Substitutions in a minibinder against a putative Bartonella prophage protein

The surface that the binder covers joins the two ends of the target's sequence: a short strand and its flanking residues near the N-terminus, and a helical stretch near the C-terminus. Both mix aromatic and charged side chains. The target is a putative prophage protein from Bartonella, or possibly one domain of it, and the binder has 94 residues.

Target sequence: MSNGMPWIRFHLYDWISGTDGMTLEQRGAYMTLLVRMYDKKAPIKTDFQTLARACNCSQKKFATIVEYLMRNDKLIEIDGGLWNTRVEEELNNFSEELDNFTSNNNEEKEVKYVN

Starting binder: SDNERLARRVLRRVKRLLRRIRRIRFRNRRLSRRQKRRVIRLARRAIRLIKRYLPRIGFDDEWFARLLVGFQQVVELVETGAENGFIVIILLPD

Backbone model:
């Protein structure tokens, strides 16, 4: 749990407009994959049988849904794993904000000791 | 260890502050200026609590540093209103 993400931003309009026209199963699988990506902070390389079970659907249906999501730019493939560009953007922003916080504190400490 | 006990104590206090924030936001579709100020005060209290104990927990504990950033996002969201088009979801372990 120390690697878990304690918070996320959820972009309401992006979800509403981005899922317009999706079936319930497509939306359910999409959200399930997004949550796993945030939790793992890395592309999802889990086999499709396991992921289909997590989405409570058949492996054939899940594979069809993944193909749909990739065709509609909701998923990309990186190193054989499923990924999402918005998740990547959010994680990069979090890392950047964390680095700024850490650097400022370290510079303050170093100035104190040098001075 | 003492550091683990401290971290659990800090987390418990942060959970209480978050529950108060959620109660305000859950009860109200739109927040009044006074309610916005209350949410900001609670979030800033959580930020101060984490900052106070972070050196003893260690900056290497990225999870607590990320949690601090999450409360900063709550403050920013409330100050700028809902025009940013997102909500902040804070997830704390049991």
């Amino acid at each position: 749990m120390s690697n878990g993400m304690p918070w996320i931003r959820f972009h309401l309009y992006d979800w509403i407009s981005g899922t317009d026209g999706m079936t319930l199963e497509q939306r359910g699988a999409y959200m399930t994959l997004l949550v796993r990506m945030y939790d793992k902070k890395a592309p999802i390389k889990t086999d499709f049988q396991t992921l289909a079970r997590a989405c409570n659907c058949s492996q054939k249906k899940f594979a069809t849904i993944v193909e749909y999501l990739m065709r509609n730019d909701k998923l990309i493939e990186i190193d054989g794993g499923l990924w999402n560009t918005r998740v990547e953007e959010e994680l990069n922003n979090f890392s950047e904000e964390l680095d700024n916080f850490t650097s400022n504190n370290n510079e303050e400490k170093e100035v104190k000791y040098v001075n | 260890s003492d550091n683990e006990r401290l971290a659990r104590r800090v987390l418990r206090r942060v959970k209480r502050l978050l529950r108060r924030i959620r109660r305000i936001r859950f009860r109200n579709r739109r927040l009044s200026r006074r309610q916005k100020r209350r949410v900001i005060r609670l979030a800033r209290r959580a930020i101060r609590l984490i900052k106070r104990y972070l050196p003893r927990i260690g900056f290497d504990d990225e999870w607590f540093a990320r949690l601090l950033v999450g409360f900063q996002q709550v403050v920013e969201l409330v100050e700028t209103g809902a025009e940013n088009g997102f909500i902040v979801i804070i997830l704390l372990p049991d």

All structures and outcomes here come from comparing computed models of the complex, and none is measured. Each trial modifies the incumbent, the best design so far, and is judged against it. Substitutions are always in the binder. The first incumbent is the starting design, which has no reliably modelled position on the target.

Trial 1. Does L67A/L68M make this design a better binder? Both leucines lie in the binder's third helix, and their contacts are unknown. Prediction: No, a worse one. The variant cannot be placed reliably either, so no contact explains the decline, and the starting design stays.

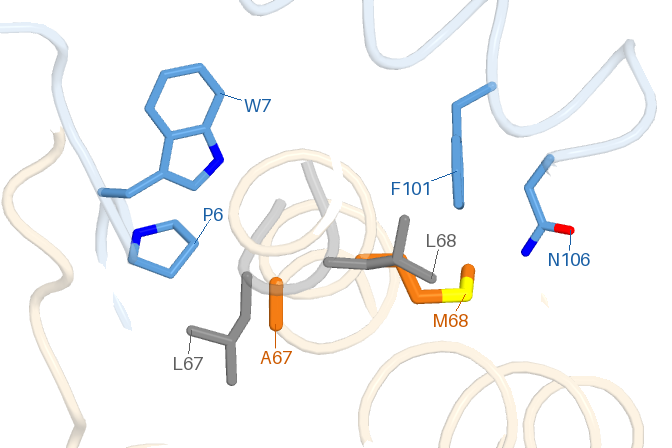
L67A/L68M, with old side chains in gray, new ones in orange, and target P6, W7, F101 and N106 in blue. In every panel, a dashed line is a polar contact in that particular model; the text counts only contacts that most of the models share.

Trial 2. Would you expect I89Y to help this binder engage the target? I89 sits in the binder's strand, with no partners yet assigned. Prediction: No, it should hinder engagement. The complex remains uncertain, leaving no structural explanation for why the larger, aromatic tyrosine fares worse.

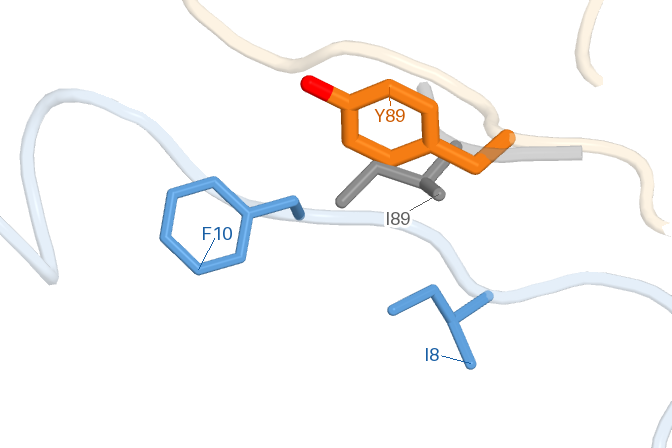
I89Y, shown with target I8 and F10.

Trial 3. Is I87K harmful or helpful to the complex with the target? I87 lies in the same strand, its contacts likewise unknown. Prediction: Harmful. A positive charge may be unwelcome at this hydrophobic position, though there is no dependable model to confirm it.

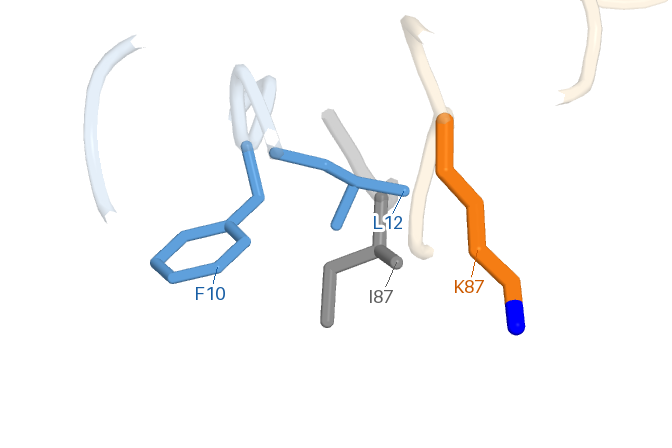
I87K, shown with target F10 and L12.

Trial 4. Could F86V cost the binder some of its grip on the target? F86 is another strand residue whose partners cannot be assigned. Prediction: No, the grip tightens. The binder now takes a well-defined position, with V86 against target R9 and H11. Valine is smaller and favors strand conformations, which may help the binder's strand lie alongside the target's. F86V joins the incumbent.

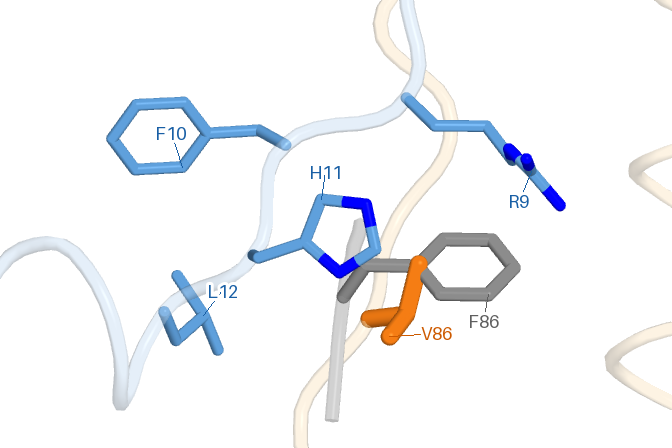
F86V, shown with target R9, F10, H11 and L12.

Trial 5. What is the expected binding outcome of L54N/G85M? L54, in the binder's second helix, rests on target F101, while loop residue G85 makes a backbone hydrogen bond with target L12. Prediction: Probably diminished binding. M85 keeps that bond and binder W63 gains contact with target N3, but N54 has no lasting partner. Lost hydrophobic cover for target F101 is a plausible cause, although the two substitutions are not tested separately.

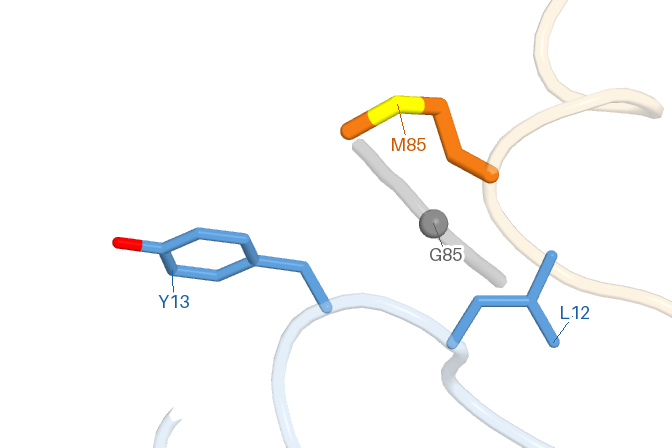
G85M, shown with target L12 and Y13.

Trial 6. Is the P55R variant predicted to bind the target more strongly? P55, in the second helix, makes no consistent contact with the target. Prediction: No, it appears comparable. Arginine finds no regular partner either, and binder R66 loses a hydrogen bond to the backbone of target G4 without apparent net cost. The incumbent keeps proline.

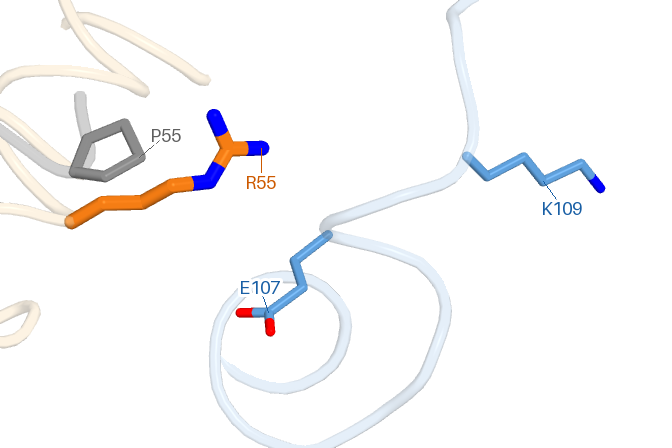
P55R, shown with target E107 and K109.

Trial 7. Does L68A make this design a better binder? L68, in the third helix, lies against target F101. Prediction: Yes, it does. Alanine still touches that ring, and binder V69 now reaches it too. The shorter side chain probably lets the helix settle closer around the phenylalanine. L68A is carried forward with F86V.

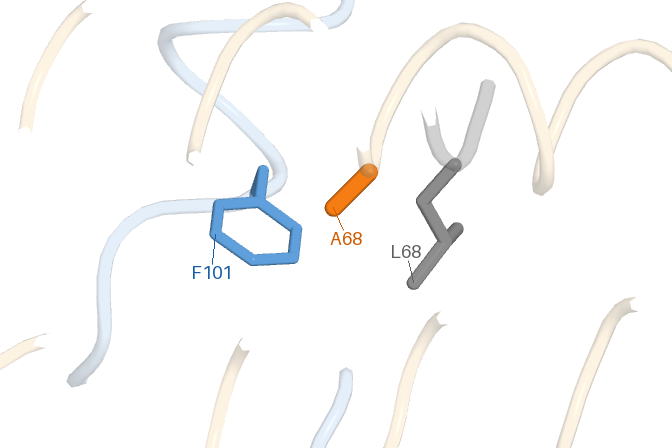
L68A, shown with target F101.

Trial 8. Would you expect F59N to help this binder engage the target? F59 occupies a binder loop and has no persistent target contact. Prediction: No, engagement seems unaffected. Asparagine also stays out of the interface, which may be why trading an aromatic ring for a polar group matters so little. The incumbent stands.

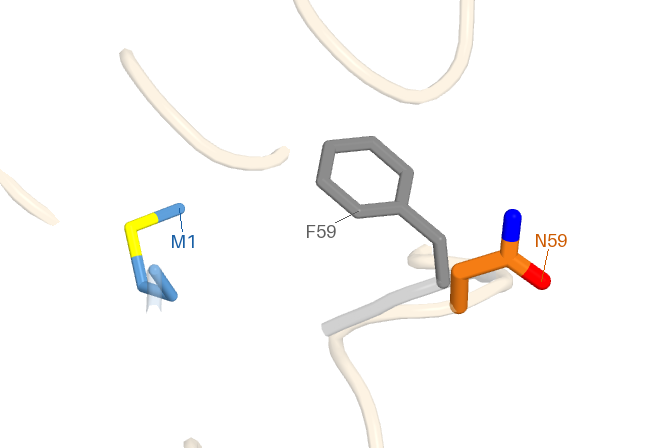
F59N, shown with target M1.

Trial 9. Is R52H harmful or helpful to the complex with the target? R52, in the second helix, has no regular partner on the target. Prediction: Neither; roughly neutral. Histidine has none either, suggesting that the interface does not rely on this arginine's charge or reach. The substitution is not kept.

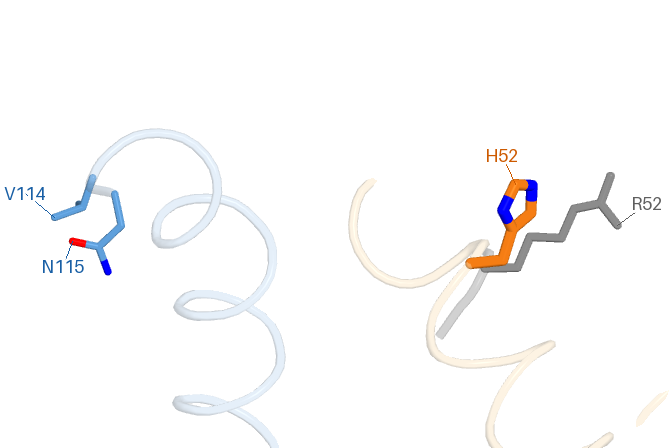
R52H, shown with target V114 and N115.

Trial 10. Could W63H cost the binder some of its grip on the target? W63, in the third helix, rests against target P6. Prediction: Yes, the grip loosens. Histidine touches target M1 as well as P6, so the contact survives. Tryptophan's broad face probably covers the proline better than a smaller, more polar ring can.

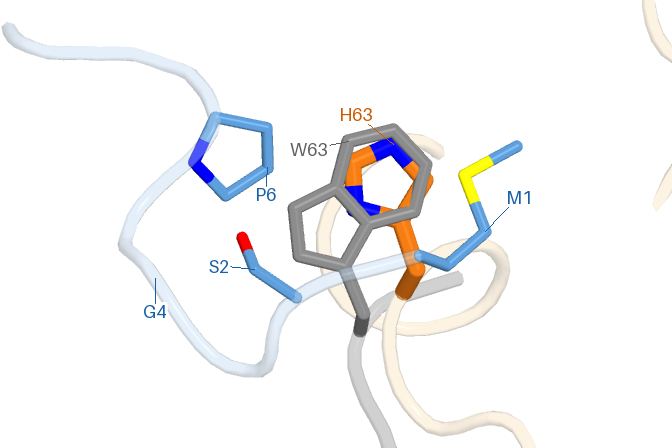
W63H, shown with target M1, S2, G4 and P6.

Trial 11. What is the expected binding outcome of Q73S? Q73, in the third helix, lies against target W7 and R9 and hydrogen-bonds to the latter. Prediction: Probably unchanged binding. Serine gives up the packing against R9 but keeps the hydrogen bond and the W7 contact, while binder Q72 gains contact with target F101. A small polar residue thus seems sufficient, though the incumbent retains glutamine.

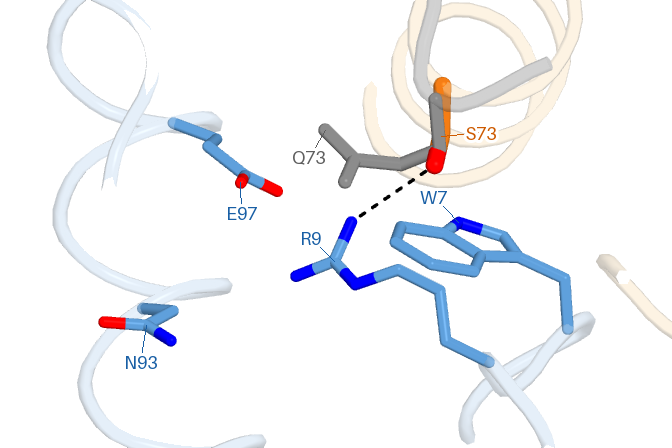
Q73S, shown with target W7, R9, N93 and E97.

Trial 12. Is the F59L/I90D variant predicted to bind the target more strongly? Binder loop residue F59 has no stable partner, whereas strand residue I90 leans on target W7. Prediction: No, it appears to bind far more weakly. The binder can no longer be placed with confidence. A charged aspartate beside the tryptophan is the likelier cause, since position 59 tolerates asparagine, but neither substitution is tested alone.

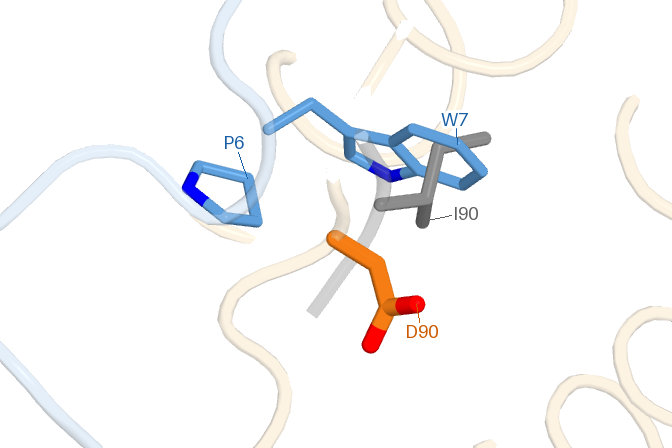
I90D, shown with target P6 and W7.

Trial 13. Does G70M make this design a better binder? G70, in the third helix, only grazes target W7. Prediction: No, a far worse one. The complex loses its defined arrangement. Glycine's faint contact may mean that it leaves room for the target's tryptophan, room that a methionine would take away.

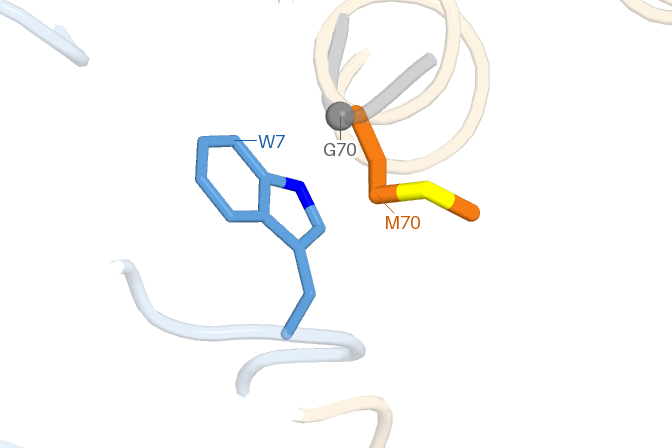
G70M, shown with target W7.

Trial 14. Would you expect R48D/Q73M to help this binder engage the target? R48, in the second helix, has no sustained target contact, while Q73 touches target W7 and R9 and hydrogen-bonds to R9. Prediction: No, it should hinder engagement. D48 remains unengaged, and M73 touches both target residues without the hydrogen bond. Binder I89 also stops packing against target I8. The missing bond may matter, as the tolerated serine preserves it, but the charge reversal at position 48 could contribute.

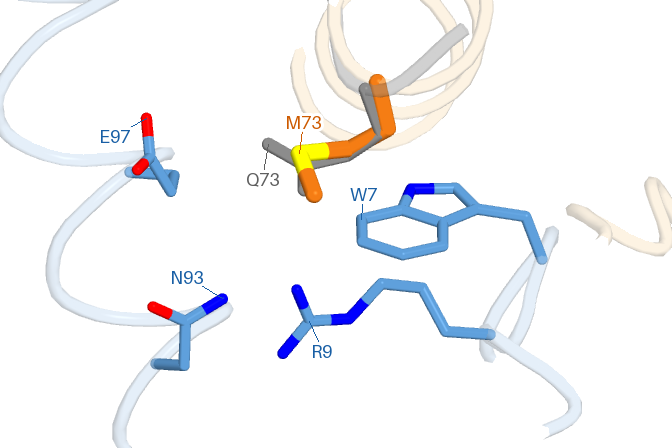
Q73M, shown with target W7, R9, N93 and E97.

Trial 15. Is V86E harmful or helpful to the complex with the target? V86, in the binder's strand, nestles against target R9 and H11. Prediction: Harmful. Glutamate forms a salt bridge with R9 and both touches and hydrogen-bonds to H11. Binder Q73 adds a hydrogen bond to target E97, and binder V88 meets target R9. These gains do not explain the decline. Glutamate's weaker strand preference and the cost of stripping water from its charge may outweigh them.

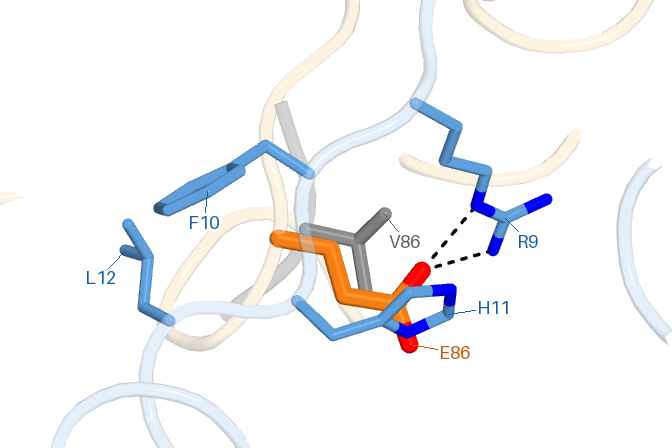
V86E, shown with target R9, F10, H11 and L12.

Trial 16. Could I47M/W63I cost the binder some of its grip on the target? I47, in the second helix, brushes target F101, and W63 lies on target P6. Prediction: Yes, the grip loosens greatly. No reliable placement remains. Losing the tryptophan is a reasonable suspect given the result for W63H, although the share due to I47M is unknown.

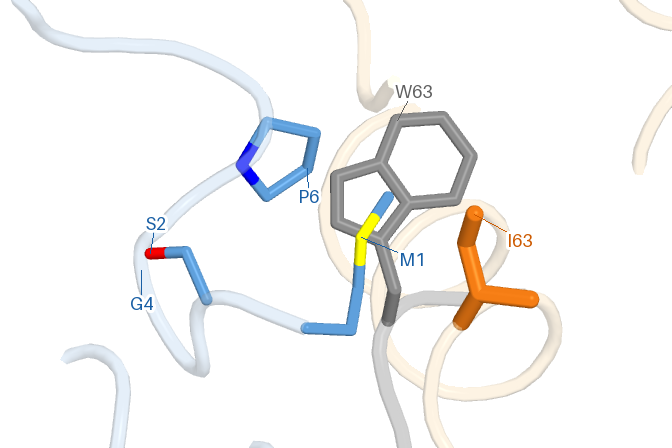
W63I, shown with target M1, S2, G4 and P6.

Trial 17. What is the expected binding outcome of R66A/I90F? R66, in the third helix, contacts target P6, F94 and L98, and its backbone hydrogen-bonds to target W7. Strand residue I90 touches the same tryptophan. Prediction: Probably much improved binding. A66 keeps those interactions except the one with L98, and F90 rests on W7. Binder K51 gains a salt bridge with target E108, and binder L91 now meets target P6. Less bulk at 66 and an aromatic ring at 90 may seat the binder better, but neither can be credited alone. Both are kept.

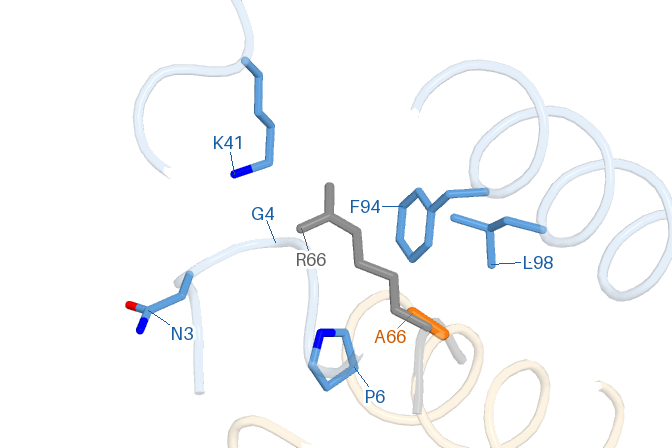
R66A, shown with target N3, G4, P6, K41, F94 and L98.

The best design overall carries R66A/L68A/F86V/I90F. It ranks far above the start, and its interface is predicted with confidence.

Final binder: SDNERLARRVLRRVKRLLRRIRRIRFRNRRLSRRQKRRVIRLARRAIRLIKRYLPRIGFDDEWFAALAVGFQQVVELVETGAENGVIVIFLLPD

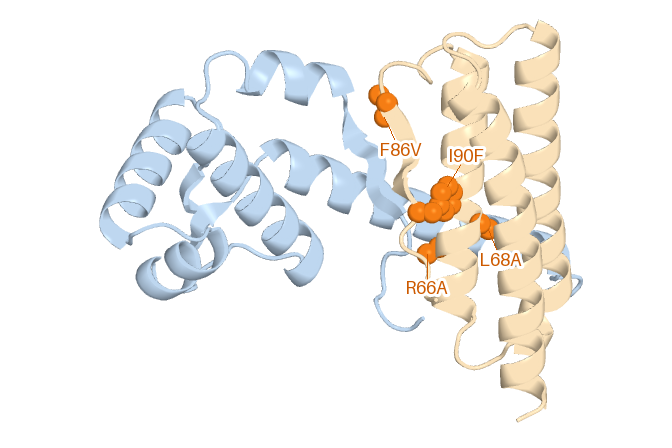
The final complex, with the target in pale blue, the binder in pale orange, and side chains that differ from the start as orange spheres.

The predictions favor a binder that pairs a strand with the target's strand and lays a helix beside it. Binder G85, I87, I89 and L91 make backbone hydrogen bonds with target L12, F10, I8 and P6, respectively. Branched hydrophobic side chains suit this stretch: valine at 86 outranks phenylalanine and glutamate, and isoleucine outranks lysine at 87 and tyrosine at 89, though those last comparisons rest on uncertain complexes. Position 90 appears to need a hydrophobic partner for target W7, with phenylalanine in the best design.

Along the binder's third helix, the models favor tryptophan at 63 over target P6, small residues at 66 and 68, glycine at 70, and a polar residue at 73 that can hydrogen-bond to target R9. Binder V69 spans target W7, E97, L98 and F101, while K51 in the second helix touches target F101 and pairs with E108. The single substitutions at binder positions 52, 55 and 59 make little difference. The predictions argue against charges at the strand positions tested, bulk at 70, and a smaller replacement for W63.